User: The target is cytidine deaminase, and the binder is an 84-residue minibinder. How does the starting design sit on it?

Target: MDLLFQKAKEVSEKSYSPYSHFKVGSALKAASGTIYIGTNVENASYSLAQCAEGAAITAMVAGGDREISEILVYCDSGNVDLLCTPCGACRQKIREFATPQTKIYLSTKNGVQKTVTIEDLLPLSFGPENL

Starting binder: SPSEAERQARILIRMIRKDLDELERLIRDPNATTEEIISAVWRIHYYLDMLEFVLEVDPDEISEETKRQAREVIRRFEALEAQI

Model: Every structure and outcome here is a prediction, with no binding measurements behind it. The binder's first helix lies along the target's loop from Val80 to Leu83. Its second helix runs from the target's Tyr19 and Phe22 across to Arg91 and Leu121.

User: Take three binder swaps: isoleucine 11 to methionine, tyrosine 46 to glutamine and phenylalanine 53 to valine. What do the original residues touch?

Model: Ile11 meets the target's Leu82. Binder Tyr46 rests on the target's Ser20, Phe22 and Val24 and hydrogen-bonds to Asn40, while Phe53 covers the target's Thr85, Pro86, Leu106, Lys114 and Leu121. This design scores below the start. Met11 adds the target's Asp81, but Gln46 keeps only Phe22, and Val53 reaches just Thr85 and Arg91. Losing aromatic packing may be the cost.

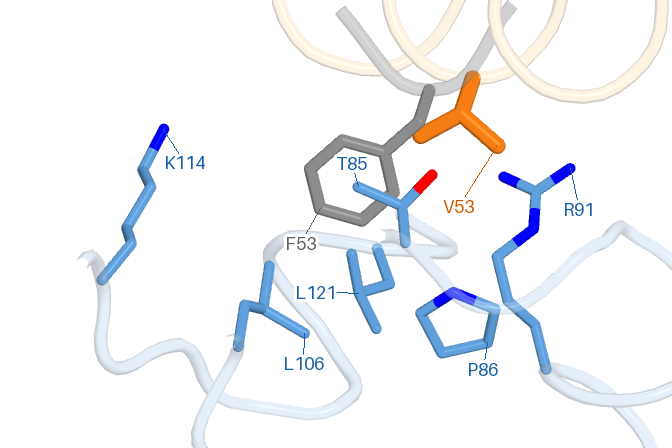
Phenylalanine 53 to valine near target Thr85, Leu106 and Leu121, with the old side chain gray, the new orange and the target's residues blue. Dashes in these pictures mark polar contacts in a single prediction; the text counts only contacts that most of the models share.

User: What about changing that same tyrosine 46 to methionine, alone?

Model: The score is about level, so the start remains the running best. Met46 keeps the target's Ser20 and Phe22, suggesting that the tyrosine's ring and hydrogen bond are dispensable.

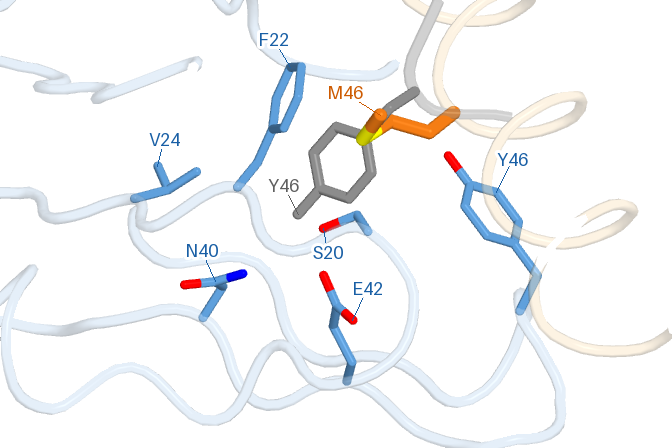
Tyrosine 46 to methionine, with target Ser20, Phe22 and Asn40.

User: And tyrosine 46 to methionine with glutamate 4 to tyrosine and methionine 15 to glutamate?

Model: Glu4 has no steady partner, and Met15 touches the target's Val80. The modelled interface improves, making this the running best. Tyr4 reaches the target's Gln113, Glu15 stays on Val80, and Met46 meets the target's Ser20, Phe22 and Tyr46. The new contact at position 4 is a plausible source, though this design doesn't isolate it.

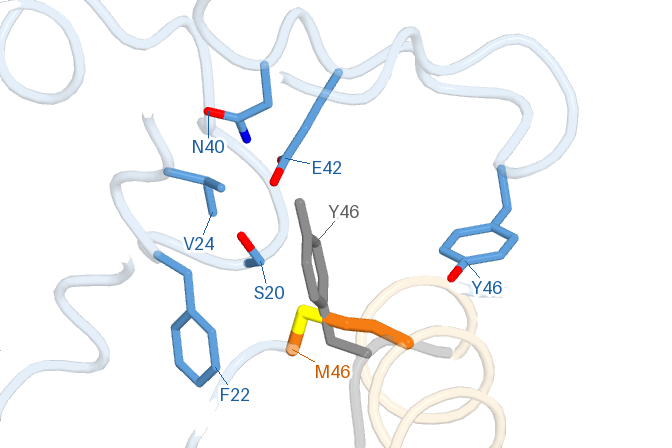
Tyrosine 46 to methionine, beside target Ser20, Phe22 and Tyr46.

User: How about tyrosine 4 to phenylalanine, methionine 50 to glutamine and glutamate 56 to glutamine?

Model: Tyr4 lies on the target's Gln113, Met50 sits against its Phe22, Leu82 and Cys84, and Glu56 forms a salt bridge with its Arg91. Predicted affinity is much lower. Phe4 shifts to the target's Leu83, and both glutamines only graze the surface. The lost charge pair and looser packing could each contribute.

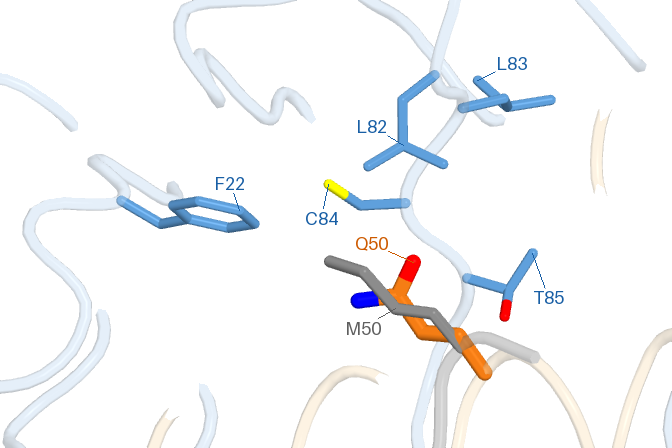
Methionine 50 to glutamine, with target Phe22, Leu82 and Cys84.

User: What of leucine 12 to serine, methionine 50 to serine and aspartate 58 to tyrosine?

Model: Leu12, like Met50, touches the target's Leu82, and Asp58 pairs with its Lys114. This design is superior by the score and becomes the running best. Ser12 hardly reaches Leu82, but Ser50 keeps that contact and hydrogen-bonds to the backbone of target Leu83. Tyr58 and Tyr4 both lie against Lys114. A short hydroxyl may suit the exposed loop backbone, but the swaps share the credit.

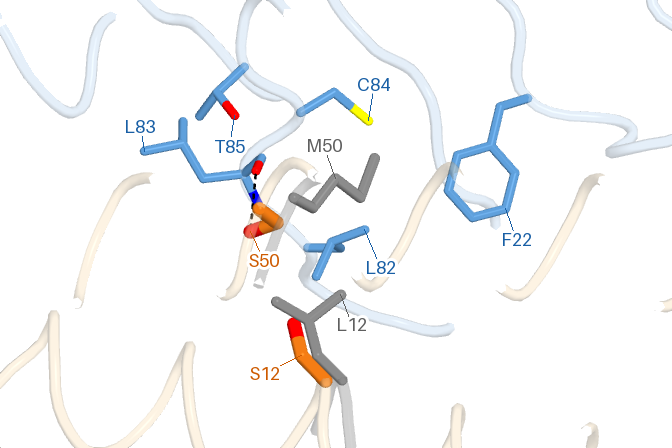
Methionine 50 to serine and leucine 12 to serine, by target Leu82 and Leu83.

User: Does isoleucine 74 to methionine matter?

Model: Ile74, in the third helix, has no steady target contact. The score is essentially unchanged, and the swap isn't kept. Met74 finds no partner either, which probably explains it.

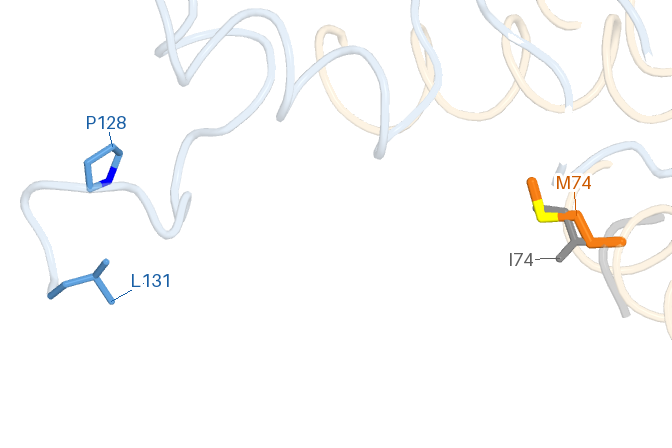
Isoleucine 74 to methionine, shown with target Pro128 and Leu131.

User: And valine 54 to phenylalanine?

Model: Val54, in the second helix, also lacks a steady contact. This design is more likely to bind, by the model, and is the new running best. Phe54 rests on the target's Leu83, apparently spanning a gap that valine cannot.

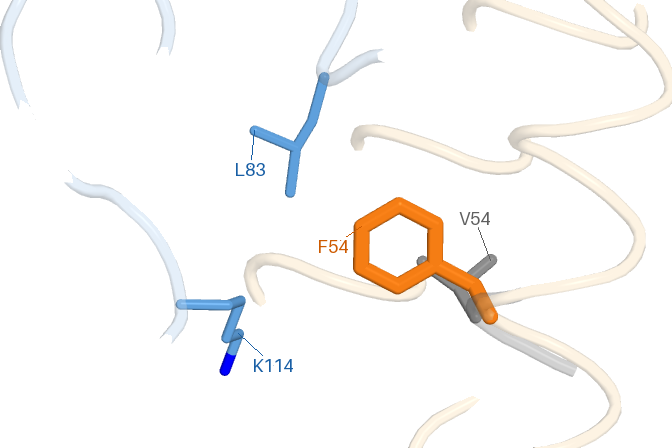
Valine 54 to phenylalanine, with target Leu83 and Lys114.

User: Next door, phenylalanine 53 to isoleucine?

Model: Phe53 now covers the target's Thr85, Leu106 and Leu121. The modelled interface deteriorates. Ile53 picks up Arg91 but loses Leu106, as valine did, so the ring's reach into this hydrophobic patch seems to matter.

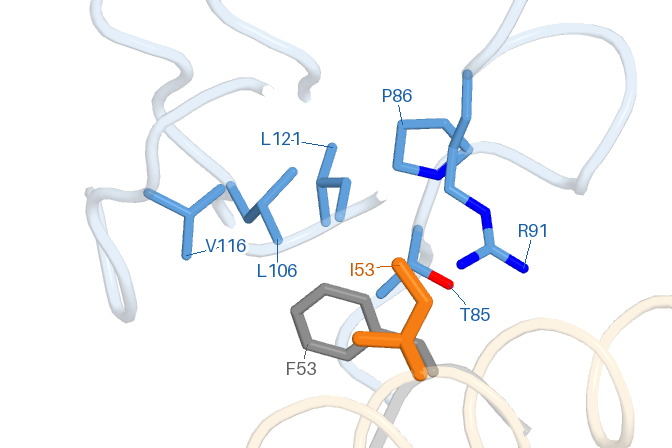
Phenylalanine 53 to isoleucine, among target Thr85, Arg91, Leu106 and Leu121.

User: What happens with tyrosine 4 to glutamate?

Model: Tyr4 lies across the target's Gln113 and Lys114. The design scores far below the running best. Glu4 holds neither, and a new salt bridge from binder Arg7 to target Asp81 doesn't compensate. The tyrosine probably anchors this end of the first helix.

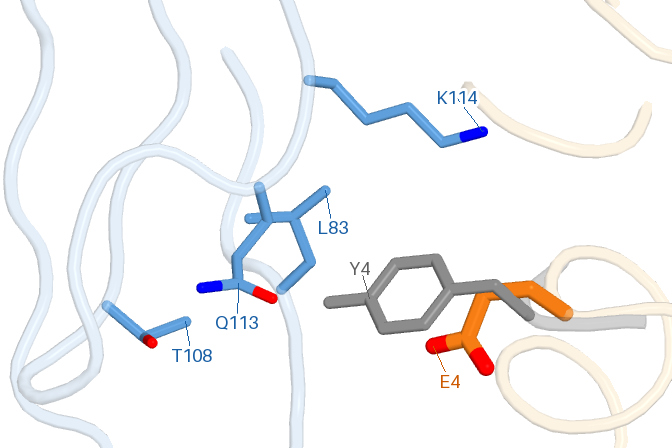
Tyrosine 4 to glutamate, near target Gln113 and Lys114.

User: Consider glutamate 15 to aspartate, aspartate 49 to tryptophan and glutamate 56 to phenylalanine.

Model: Glu15 touches the target's Val80, and Glu56 pairs with its Arg91. Asp49 hydrogen-bonds to the target's Tyr46, bonds through the backbone to Thr85, and touches Cys87. The result is greatly inferior by the score. Asp15 scarcely reaches Val80, Trp49 loses the bond to Tyr46, and Phe56 trades the salt bridge for contact with target Pro123. Bulk seems a poor substitute for these polar pairings.

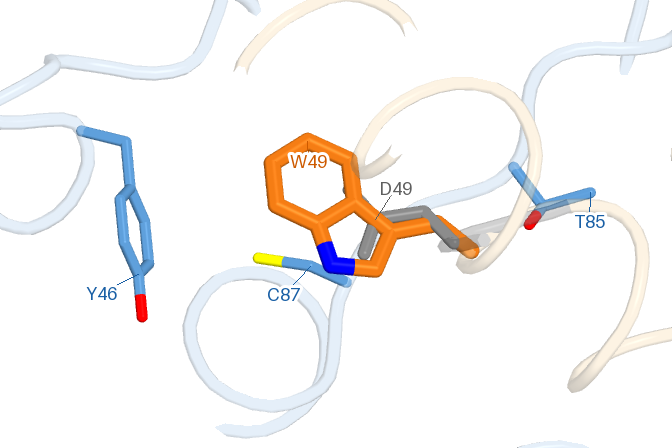
Aspartate 49 to tryptophan, with target Tyr46, Thr85 and Cys87.

User: What about arginine 14 to isoleucine, glutamate 35 to serine and tyrosine 47 to methionine?

Model: Arg14 has no steady partner, Glu35 brushes the target's Tyr19, and Tyr47 lies against its Phe22 and Leu82. Predicted affinity is lower. Ile14 and Ser35 make no steady contact, and Met47 keeps both partners. Several other binder contacts shift, but no clear cause emerges.

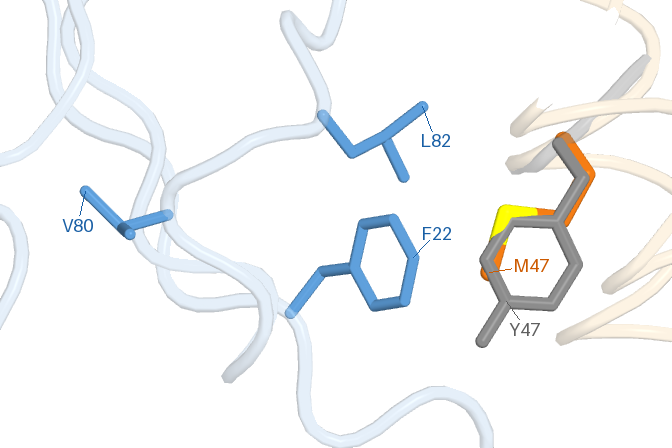
Tyrosine 47 to methionine, beside target Phe22 and Leu82.

User: And tyrosine 4 to tryptophan, glutamate 15 to threonine and glutamate 52 to isoleucine?

Model: On the target, Tyr4 holds Gln113 and Lys114, Glu15 meets Val80, and Glu52 skims Arg91. The modelled interface deteriorates sharply. Trp4 exchanges Gln113 for Leu83, Thr15 loses Val80, and Ile52 still only skims Arg91. The altered first-helix contacts may be responsible.

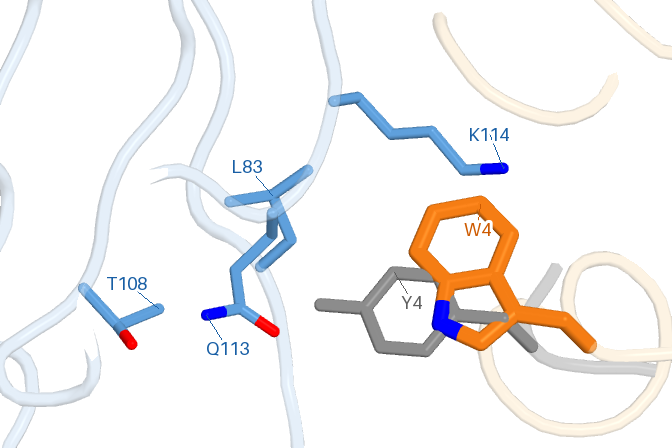
Tyrosine 4 to tryptophan, with target Leu83, Gln113 and Lys114.

User: Suppose tyrosine 4 to tryptophan comes with glutamine 8 to isoleucine and phenylalanine 54 to tyrosine.

Model: Gln8 hydrogen-bonds to the backbone of target Asp81 and Leu83 and nestles against Leu82 and Leu83. Phe54 also rests on Leu83. By the model, this design is much less likely to bind. Trp4 again leaves Gln113, Tyr54 moves to the target's Thr85, and Ile8 hardly touches the loop. Isoleucine's side chain cannot hydrogen-bond, a likely part of the loss.

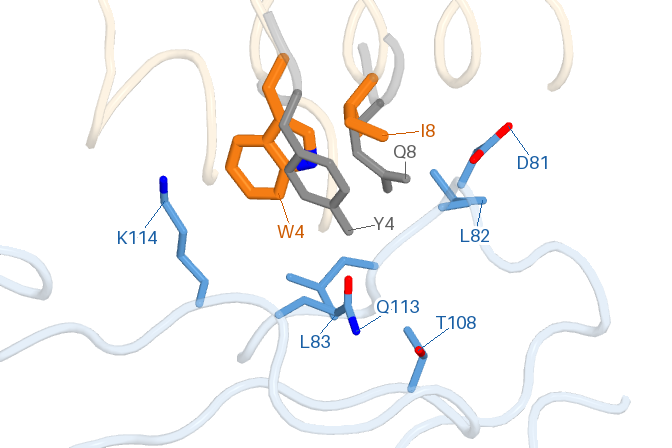
Tyrosine 4 to tryptophan and glutamine 8 to isoleucine, with target Asp81, Leu83 and Gln113.

User: How about isoleucine 11 to serine, methionine 46 to isoleucine and serine 50 to leucine?

Model: Ile11 now only grazes the target's Val80 to Leu82, Met46 touches its Phe22, and Ser50 bonds to its Leu83 backbone. This scores far below the running best. Ser11 stays marginal and Ile46 keeps Phe22. Leu50 touches more of the loop but loses the hydrogen bond, and Asp49 loses its bond to target Thr85, perhaps through crowding.

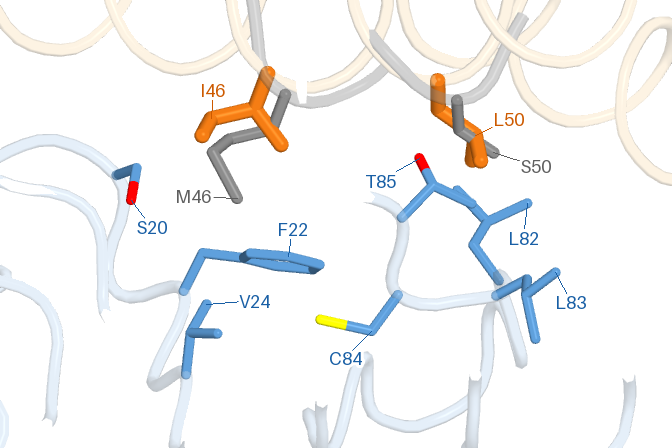
Serine 50 to leucine and methionine 46 to isoleucine, with target Phe22, Leu83 and Thr85.

User: What of arginine 14 to lysine, tyrosine 47 to leucine and phenylalanine 54 to leucine?

Model: Arg14 lacks a partner, Tyr47 spans the target's Phe22 and Leu82, and Phe54 meets its Leu83. Predicted affinity is far lower. Lys14 remains unengaged, Leu47 loses Phe22, and Leu54 loses Leu83. Leucine seems too short at both sites.

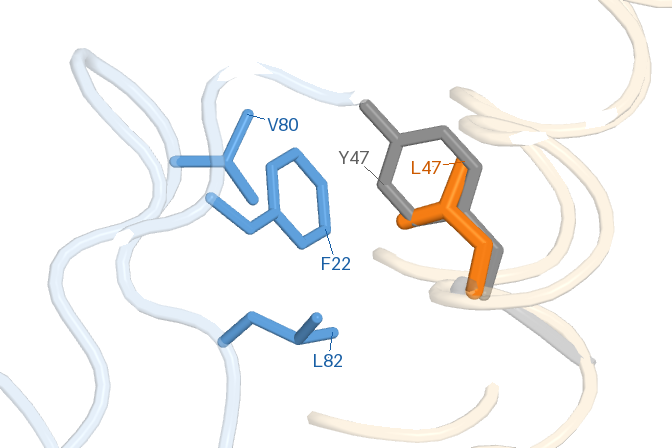
Tyrosine 47 to leucine, near target Phe22 and Leu82.

User: And glutamate 15 to lysine, tryptophan 42 to leucine and histidine 45 to phenylalanine?

Model: Glu15 touches the target's Val80, and His45 its Tyr46. Trp42 lies among the target's Tyr19, Ser20, Glu42, Tyr46 and Ala49 and hydrogen-bonds to the Asn43 backbone. The design is inferior by the score. Lys15 loses Val80, Phe45 keeps Tyr46, and Leu42 retains only the tyrosines. Leucine offers neither the indole's breadth nor its hydrogen bond, which probably matters.

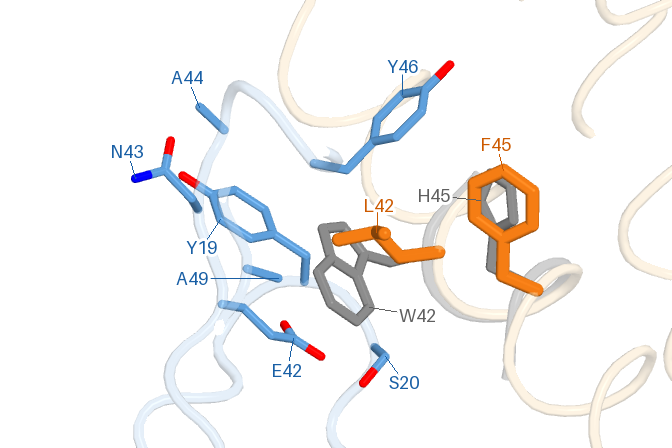
Tryptophan 42 to leucine and histidine 45 to phenylalanine, with target Tyr19, Asn43 and Tyr46.

User: What about histidine 45 to arginine, phenylalanine 54 to isoleucine and tyrosine 58 to aspartate?

Model: These rest on the target's Tyr46, Leu83 and Lys114, respectively. The design scores below the running best. Arg45 keeps Tyr46 and Asp58 restores the salt bridge, but Ile54 misses Leu83 and Tyr4 loses Lys114. The charge pair apparently doesn't repay the lost packing.

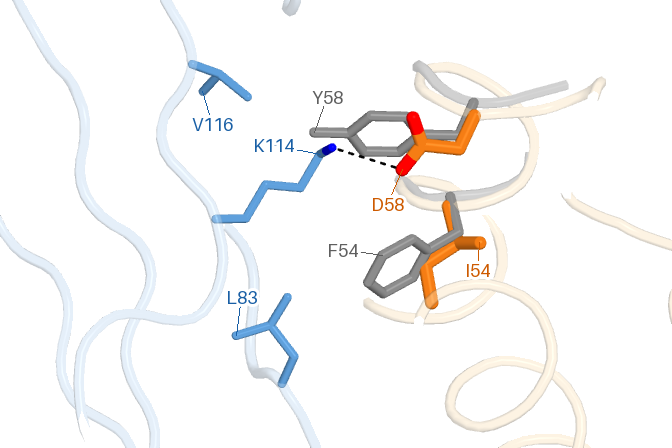
Tyrosine 58 to aspartate and phenylalanine 54 to isoleucine, with target Leu83 and Lys114.

User: Which design is best overall?

Model: The one that introduced Phe54, which also carries Tyr4, Ser12, Glu15, Met46, Ser50 and Tyr58. It scores far above the start, and its interface is confidently predicted.

Final binder: SPSYAERQARISIREIRKDLDELERLIRDPNATTEEIISAVWRIHMYLDSLEFFLEVYPDEISEETKRQAREVIRRFEALEAQI

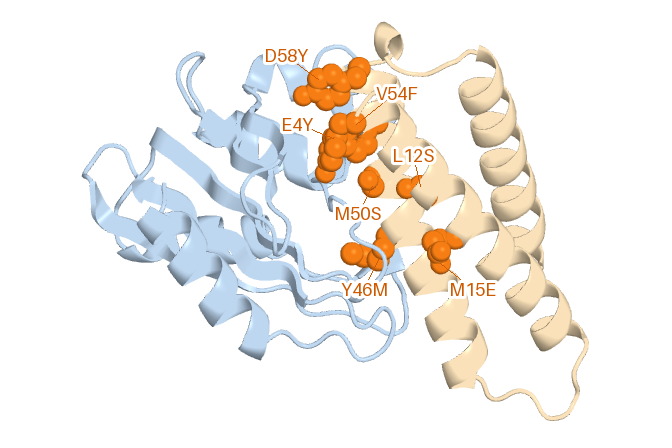
The final complex, with the target pale blue, the binder pale orange and side chains that differ from the start as orange spheres.

User: So what does this target want from a binder?

Model: Most clearly, the predictions favor aromatic side chains at three binder positions: Tyr4 on the target's Gln113 and Lys114, Phe53 on its Leu106 and Leu121, and Phe54 on its Leu83.

With less certainty, since these swaps came in groups, they favor Trp42 beside the target's Tyr19, Tyr47 across its Phe22 and Leu82, and Tyr58 on its Lys114. They also favor polar partners: Gln8 and Ser50 for the target's loop backbone, Asp49 for its Tyr46, and Glu56 for its Arg91. Binder position 46 accepts tyrosine or methionine.

The predictions argue against glutamate at position 4, against shrinking the key rings to branched aliphatic side chains, and against trading hydrogen bonds or the Arg91 salt bridge for hydrophobic bulk.